The target is a C-type lectin domain-containing protein from oysters (Ostreidae), possibly a single domain of it.

Target sequence: MIRTIGCLFNLLHIAFGCLIGWTPFNTSCYHLSGESTSWMDAMKMCEMRGAYLAHVDAASEDDFITSLMKTNGVHNVWLGGSDWSVEGQWVWEPEGTPFQYSRFSSGKPDNKNGENCLVKQAHHHYHWNDNDCDDHNAYICENRNNLGNPAVG

Starting minibinder: MKSIEEIVEEVMEEFGVDIEELKEFIIEAYEKLKIEEISNKKKVKKYARKLYRRFKKRYGNEGDELENFYIILKVLKKLRKQAKEAAKQ

Co-folded model of the target and the binder:
Amino acid sequence: MIRTIGCLFNLLHIAFGCLIGWTPFNTSCYHLSGESTSWMDAMKMCEMRGAYLAHVDAASEDDFITSLMKTNGVHNVWLGGSDWSVEGQWVWEPEGTPFQYSRFSSGKPDNKNGENCLVKQAHHHYHWNDNDCDDHNAYICENRNNLGNPAVG
Amino acid sequence: MKSIEEIVEEVMEEFGVDIEELKEFIIEAYEKLKIEEISNKKKVKKYARKLYRRFKKRYGNEGDELENFYIILKVLKKLRKQAKEAAKQ
């Protein structure tokens, strides 16, 4: 089972679970970054891993991400949401699907700052805010439907 | 003070994008740009959407749509910042 290659743990996880460094929740695997980047770079980093910036479709998923942030001492994370095309119409990228669930802080998002990118913030009780996409934050990647075996790479 | 060409090249390099049509489009748009159209962050975002829609209409789906929008937006943000610095003198 565990074999000859230095990456044997990774191969085993691909077959039966999430990759090493990824945390399972429901039918997805999640990776909290160790570095901070712009929103676009975060999207690219997730895409390179066969994943996408996390899509949050339910309170339970949002609570899980809160627990990841708390466990790792991370205060701000990019999520995969943007209203770049039409102001106020938030969509999950790259598919462009509308939000069905949201947890924006009271009074957010607002139209005053020209901010288009979705961030989840500890100092707002882990609720969501719209931020300047050029800010540097940690990020969470999600890989759905392939526990331990990403379909796209 | 950087030229429009320098700003566009810097931003496109930052994104790892090499699309000549996008570069030429932004430079062309700059020559028609009135400073009032980028006088605050909300106007910058509104103008970036306007330019992106014109680019898409003219060239179709050259490159990644979201990426191209953010390139345009970041160029406009840099132009606004430069204009604000110049006005402080």

All structures and binding effects described here are computed predictions, not measurements.

If F15Q and E65T are introduced into the binder, binding is predicted to weaken. Binder F15, on helix 1, rests against target M40 and has a backbone hydrogen bond to target K44, while binder E65 only grazes target W84. The mutant cannot be placed reliably on the target. Putting a polar amide beside a methionine is a plausible cost, though E65T may contribute.

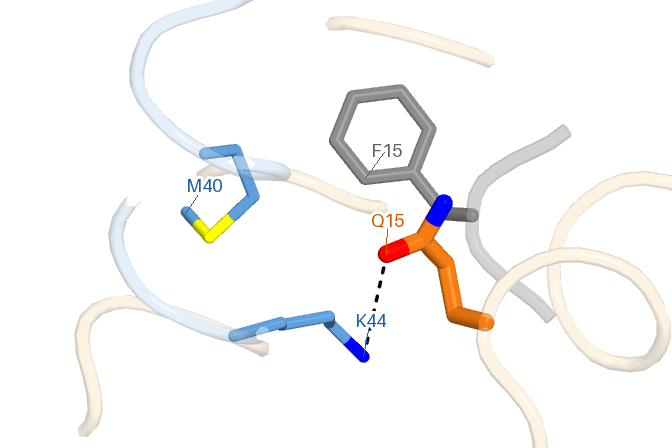
F15Q beside target M40 and K44, with the old side chain gray, the new one orange and target residues blue. Each close-up shows one of several predicted models, with close polar atoms joined by dashes; the text follows the consensus of the predictions, so the two can differ.

A binder with R49Y and L66K is a weaker predicted hit than the starting design. Binder R49, on helix 4, hydrogen-bonds to the backbone of target D83 and W84 and forms a salt bridge with E87. Binder L66, on helix 5, nestles among target W39, M40, M43, W84 and E93. No dependable complex emerges, perhaps because tyrosine drops a useful charge while lysine brings one into a largely nonpolar patch.

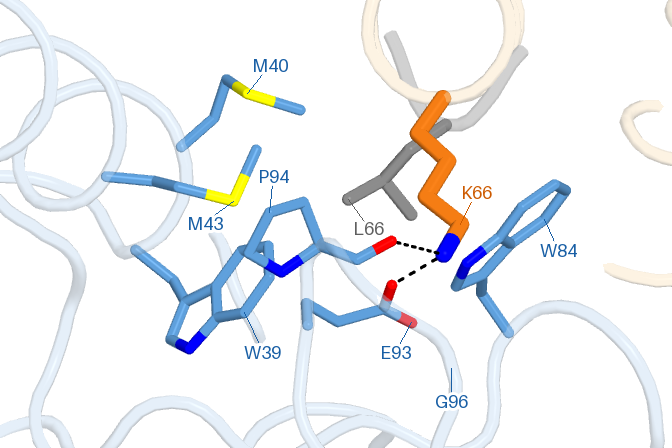
L66K among target W39, M40, M43, W84 and E93.

Together, K45R, R53D and K77N are predicted to reduce affinity relative to the start. Binder K45 pairs with target E87, binder R53 hydrogen-bonds to the backbone of target S85, and binder K77 pairs with target D132 and D134. The new contacts are uncertain, but removing positive charges and adding a negative one probably suits this acidic surface poorly.

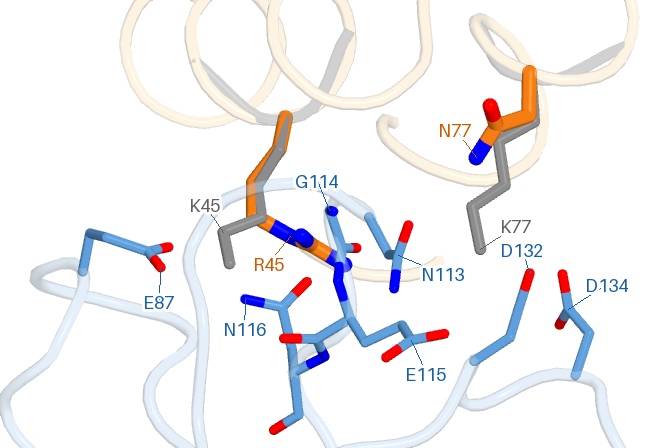
K45R and K77N, laid onto the earlier design's pose, with target E87, N116, D132 and D134.

If the binder takes R53K and F69Q, binding is expected to weaken. Binder F69 lies against target W84, and glutamine has no comparable nonpolar face. Lysine keeps the charge of binder R53 but has fewer ways to hydrogen-bond to target S85. With no trustworthy placement of the mutant, either change could be responsible.

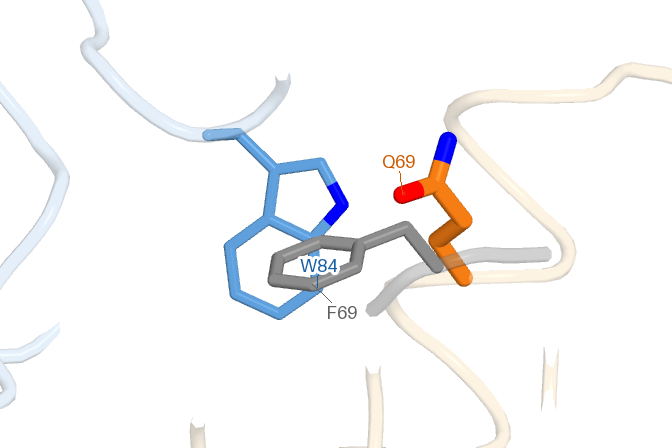
F69Q next to target W84.

The mutant with E65N and F69L is modelled as a weaker hit than the start. Both original residues meet target W84, binder E65 only marginally, and the mutant's binding mode is unresolved. Leucine is still hydrophobic, so the flat ring of F69 may matter in itself, although E65N clouds that inference.

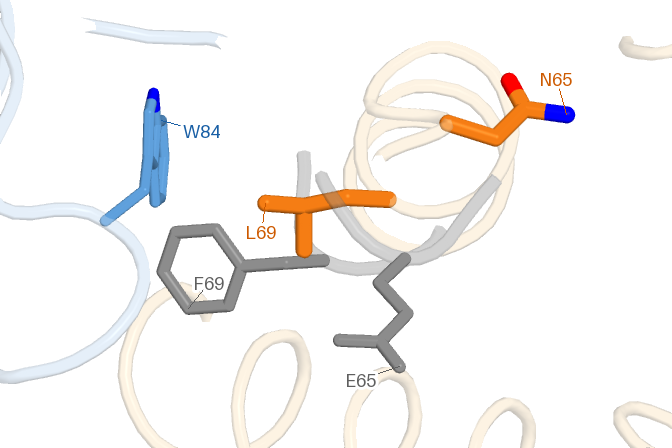
F69L and E65N around target W84.

K45E with Y70H is predicted to lower affinity compared with the start. Binder Y70 contacts target W39, W84, C117 and C133 and hydrogen-bonds to S82. Histidine is smaller and more polar, while K45E turns an attraction to target E87 into a likely repulsion. These are chemical arguments only, since the mutant finds no convincing position on the target.

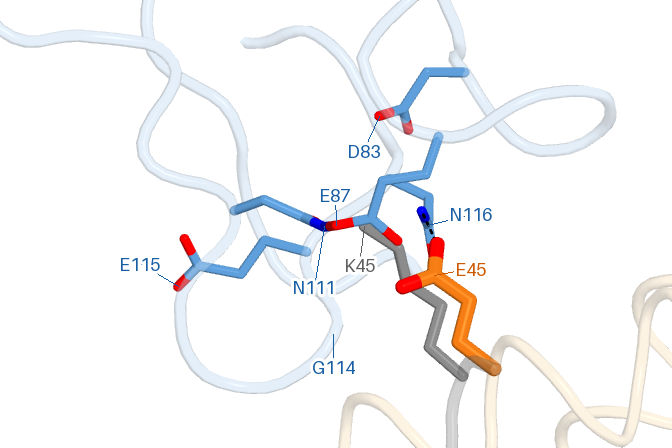
K45E with target D83, E87, N111, G114, E115 and N116.

If F15L, E37N and R53K are introduced, predicted binding weakens, so the start remains the best design so far. Binder E37 has no lasting contact with the target. Suspicion therefore falls on the smaller side chain beside target M40 or the altered donor near target S85, but the modelled complex is too uncertain to tell.

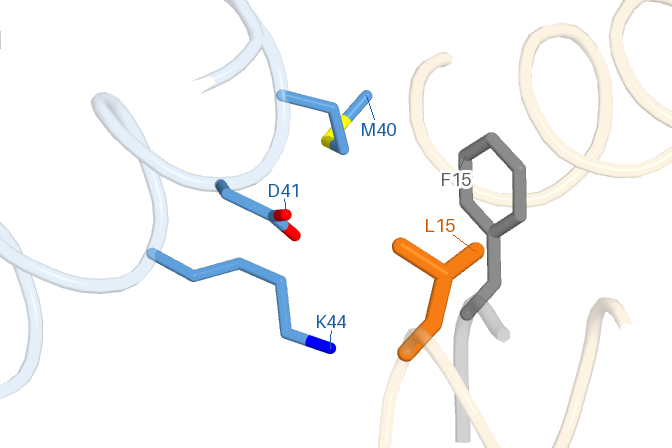
F15L near target M40, D41 and K44.

A binder with Y70M and L73Q is a far stronger predicted hit, and both mutations are carried forward. Binder M70 keeps the tyrosine's contacts with target W39 and C133 and adds M40, giving up W84, C117 and the hydrogen bond to S82. Binder L73 merely brushes target N116, whereas Q73 hydrogen-bonds to it. Flexible methionine may fit more easily than a bulky ring, and glutamine gives the target's amide a polar partner. Their contributions cannot be separated.

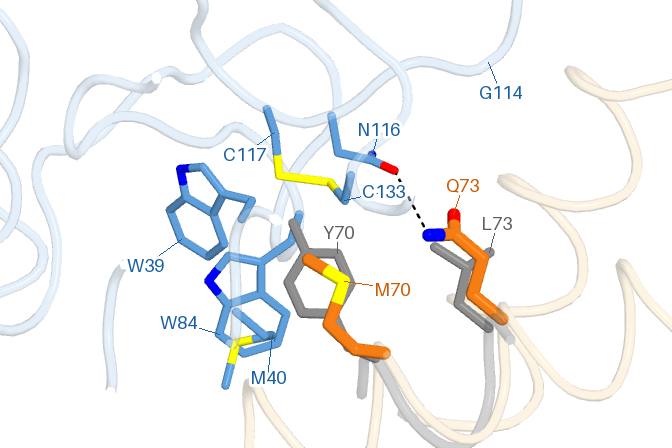
Y70M and L73Q with target W39, M40, W84, N116, C117 and C133.

R49Q, L66M and K74N, compared with the best design so far, are predicted to reduce affinity. Binder M66 reaches the same target residues as leucine. Binder Q49, however, keeps only the hydrogen bond to the backbone of target W84, and binder N74 loses the salt bridge to target D134. Elsewhere, binder M70 leaves target W39, while binder K41 gains contact with target N113 and binder K45 a hydrogen bond to target N116. The lost charge pairs seem the likeliest cost.

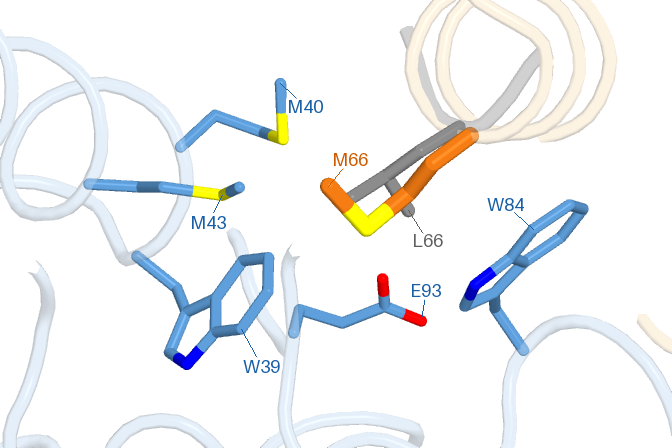
L66M among target W39, M40, M43, W84 and E93.

If K45R and R49D are introduced, binding is predicted to weaken sharply. In the best design so far, binder K45 pairs with target D83 and binder R49 with target E87. The mutant has no reliable bound arrangement. K45R conserves charge, so the stronger suspect is R49D, which puts a short acid where a long base reaches an acidic loop.

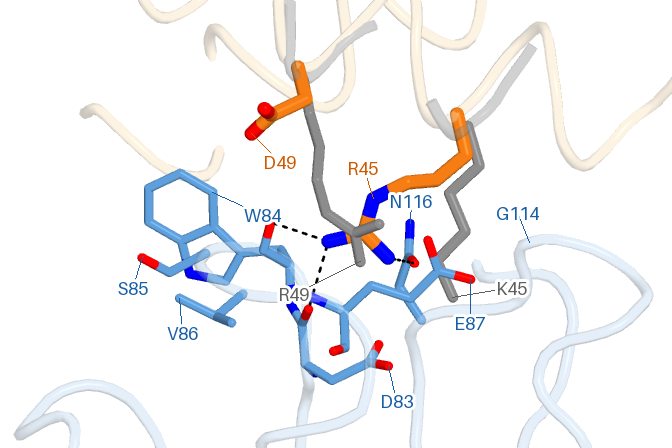
K45R and R49D with target D83, W84, S85, E87, G114 and N116.

The mutant with K45L and K74R is a stronger predicted hit and becomes the best design so far. Binder L45 stays against target G114 and N116 but sheds the lysine's polar bonds to D83, N111 and the E115 backbone. Binder R49 takes over the salt bridge to target D83, and binder R74 preserves the one to target D134. Nonpolar packing may thus be enough at position 45 when R49 serves the nearby acids, though the gain could also come from R74.

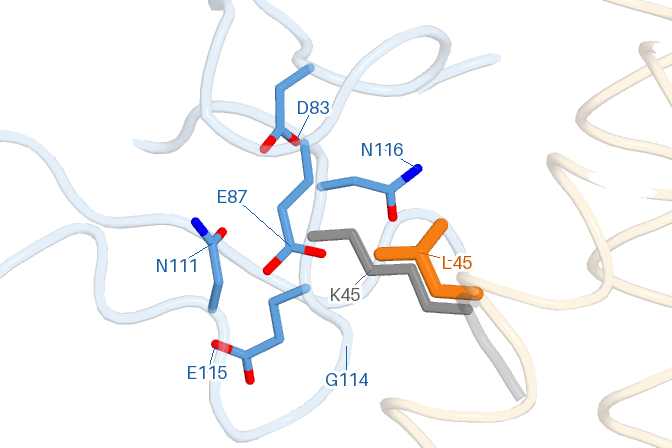
K45L with target D83, E87, N111, G114, E115 and N116.

K34D, I38L and D64N, compared with the best design so far, are predicted to enhance affinity, and all three are kept. Binder positions 34 and 64 lie in loops, and 38 is on helix 3. None contacts the target steadily before or after, so the contacts do not explain the gain.

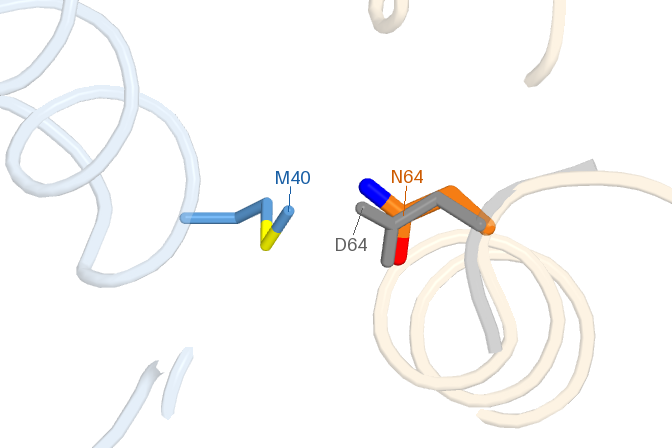
D64N shown with target M40.

If the binder takes L45N, R53Y and F69H, binding is expected to weaken greatly. Binder N45 scarcely reaches target G114 and N116, where leucine sits closely. Binder Y53 still hydrogen-bonds to the backbone of target S85, and binder H69 still meets target W84. That tryptophan loses binder Y52 and gains binder M70. Poorer nonpolar packing at positions 45 and 69 is a reasonable explanation.

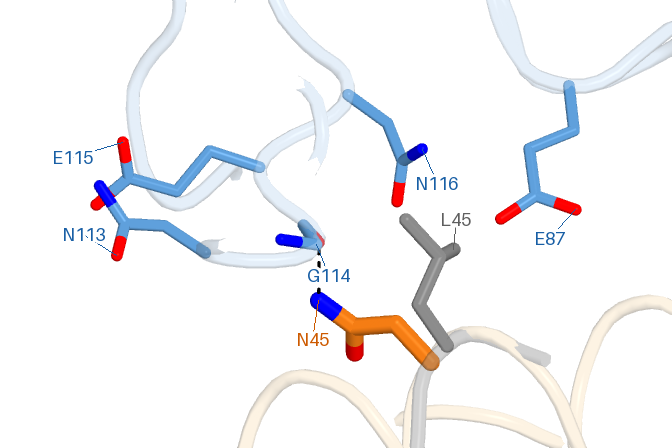
L45N with target E87, N113, G114, E115 and N116.

A binder with K42S, L45A and R74Q is a far weaker predicted hit than the best design so far. Binder S42 trades packing against target K112 for a hydrogen bond to its backbone. Binder A45 hardly reaches target G114 and N116, and neutral Q74 cannot form a salt bridge with target D134. Binder R49 also loses its bridge to target D83. The new hydrogen bond apparently falls well short of repaying these losses.

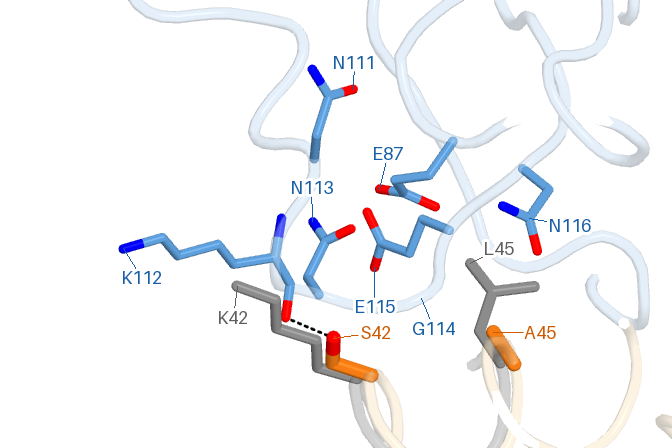
K42S and L45A with target K112, N113, G114 and N116.

K41S with F69M is predicted to reduce affinity greatly against the best design so far. Binder S41 still touches target N113, and binder M69 still touches target W84, but their surroundings shift. Binder L45 and A48 now meet that tryptophan as binder Y52 leaves it, and binder M70 regains target M40. The salt bridge from binder R49 to target D83 disappears, as does the hydrogen bond from binder R53 to target S85. The F69 ring may help hold this arrangement together, although K41S could share the blame.

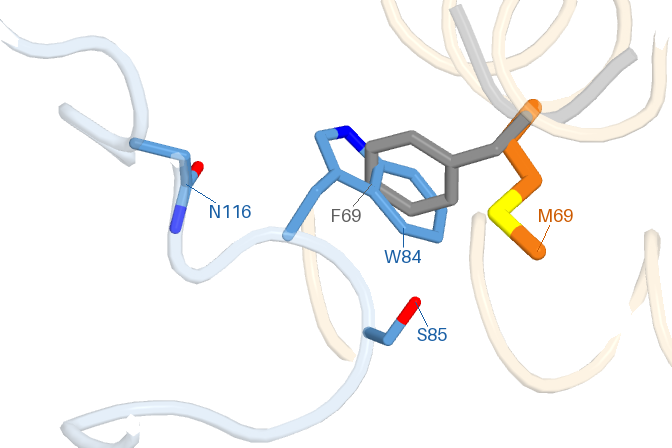
F69M with target W84, S85 and N116.

If L45R and Q73L are introduced, predicted binding becomes much weaker. Binder R45 retains the packing against target G114 and N116, pairs with E87 and hydrogen-bonds to the N111 backbone. Yet binder R49 loses its salt bridge to target D83, and binder L73 cannot hydrogen-bond to target N116. Neighbouring arginines may compete for the same acids, and the result also fits a useful role for Q73. New contacts at one position need not improve the whole interface.

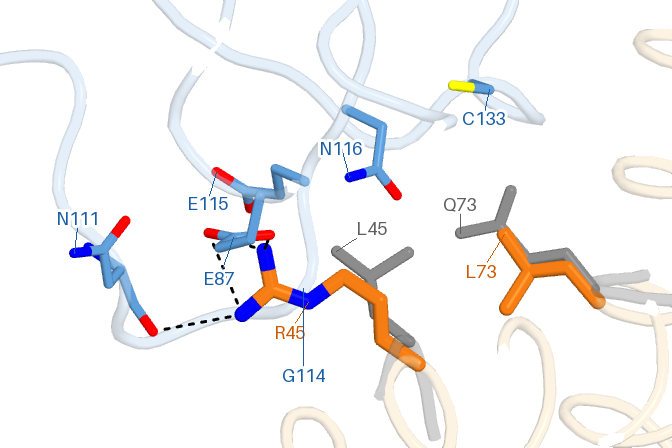
L45R and Q73L with target E87, N111, G114, N116 and C133.

The best design overall carries K34D, I38L, K45L, D64N, Y70M, L73Q and K74R. It is predicted to bind far better than the start, with a confidently modelled interface.

Final sequence: MKSIEEIVEEVMEEFGVDIEELKEFIIEAYEKLDIEELSNKKKVLKYARKLYRRFKKRYGNEGNELENFMIIQRVLKKLRKQAKEAAKQ

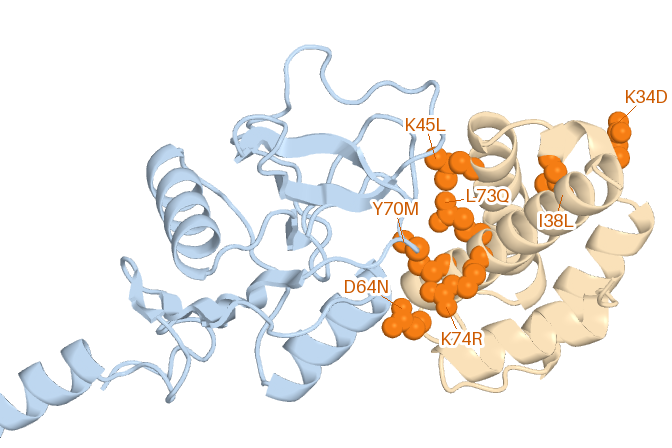
The final complex, with the target pale blue, the binder pale orange and the side chains that differ from the start as orange spheres.

The predictions favor a binder that covers the target's nonpolar patch of W39, M40, M43 and W84, mainly from helices 4 and 5. Binder L66 spans the patch, aromatic Y52 and F69 lie against target W84, and binder F15 covers target M40. Flexible methionine at binder position 70 is favored together with glutamine at 73, which hydrogen-bonds to target N116. At binder position 45, the favored design has leucine, long enough to rest against target G114 and N116 without adding charge.

Around that patch, the predictions favor long basic side chains. Binder R49 engages target D83 and E87, binder R53 reaches the backbone of target S85, and binder R74 and K77 pair with target D134, K77 also with D132. They argue against acidic or neutral replacements at those basic positions, a charge at 66, short side chains at 45, and giving up phenylalanine at 15 or 69. Every mutant combines mutations, so each of these single-position preferences remains an inference.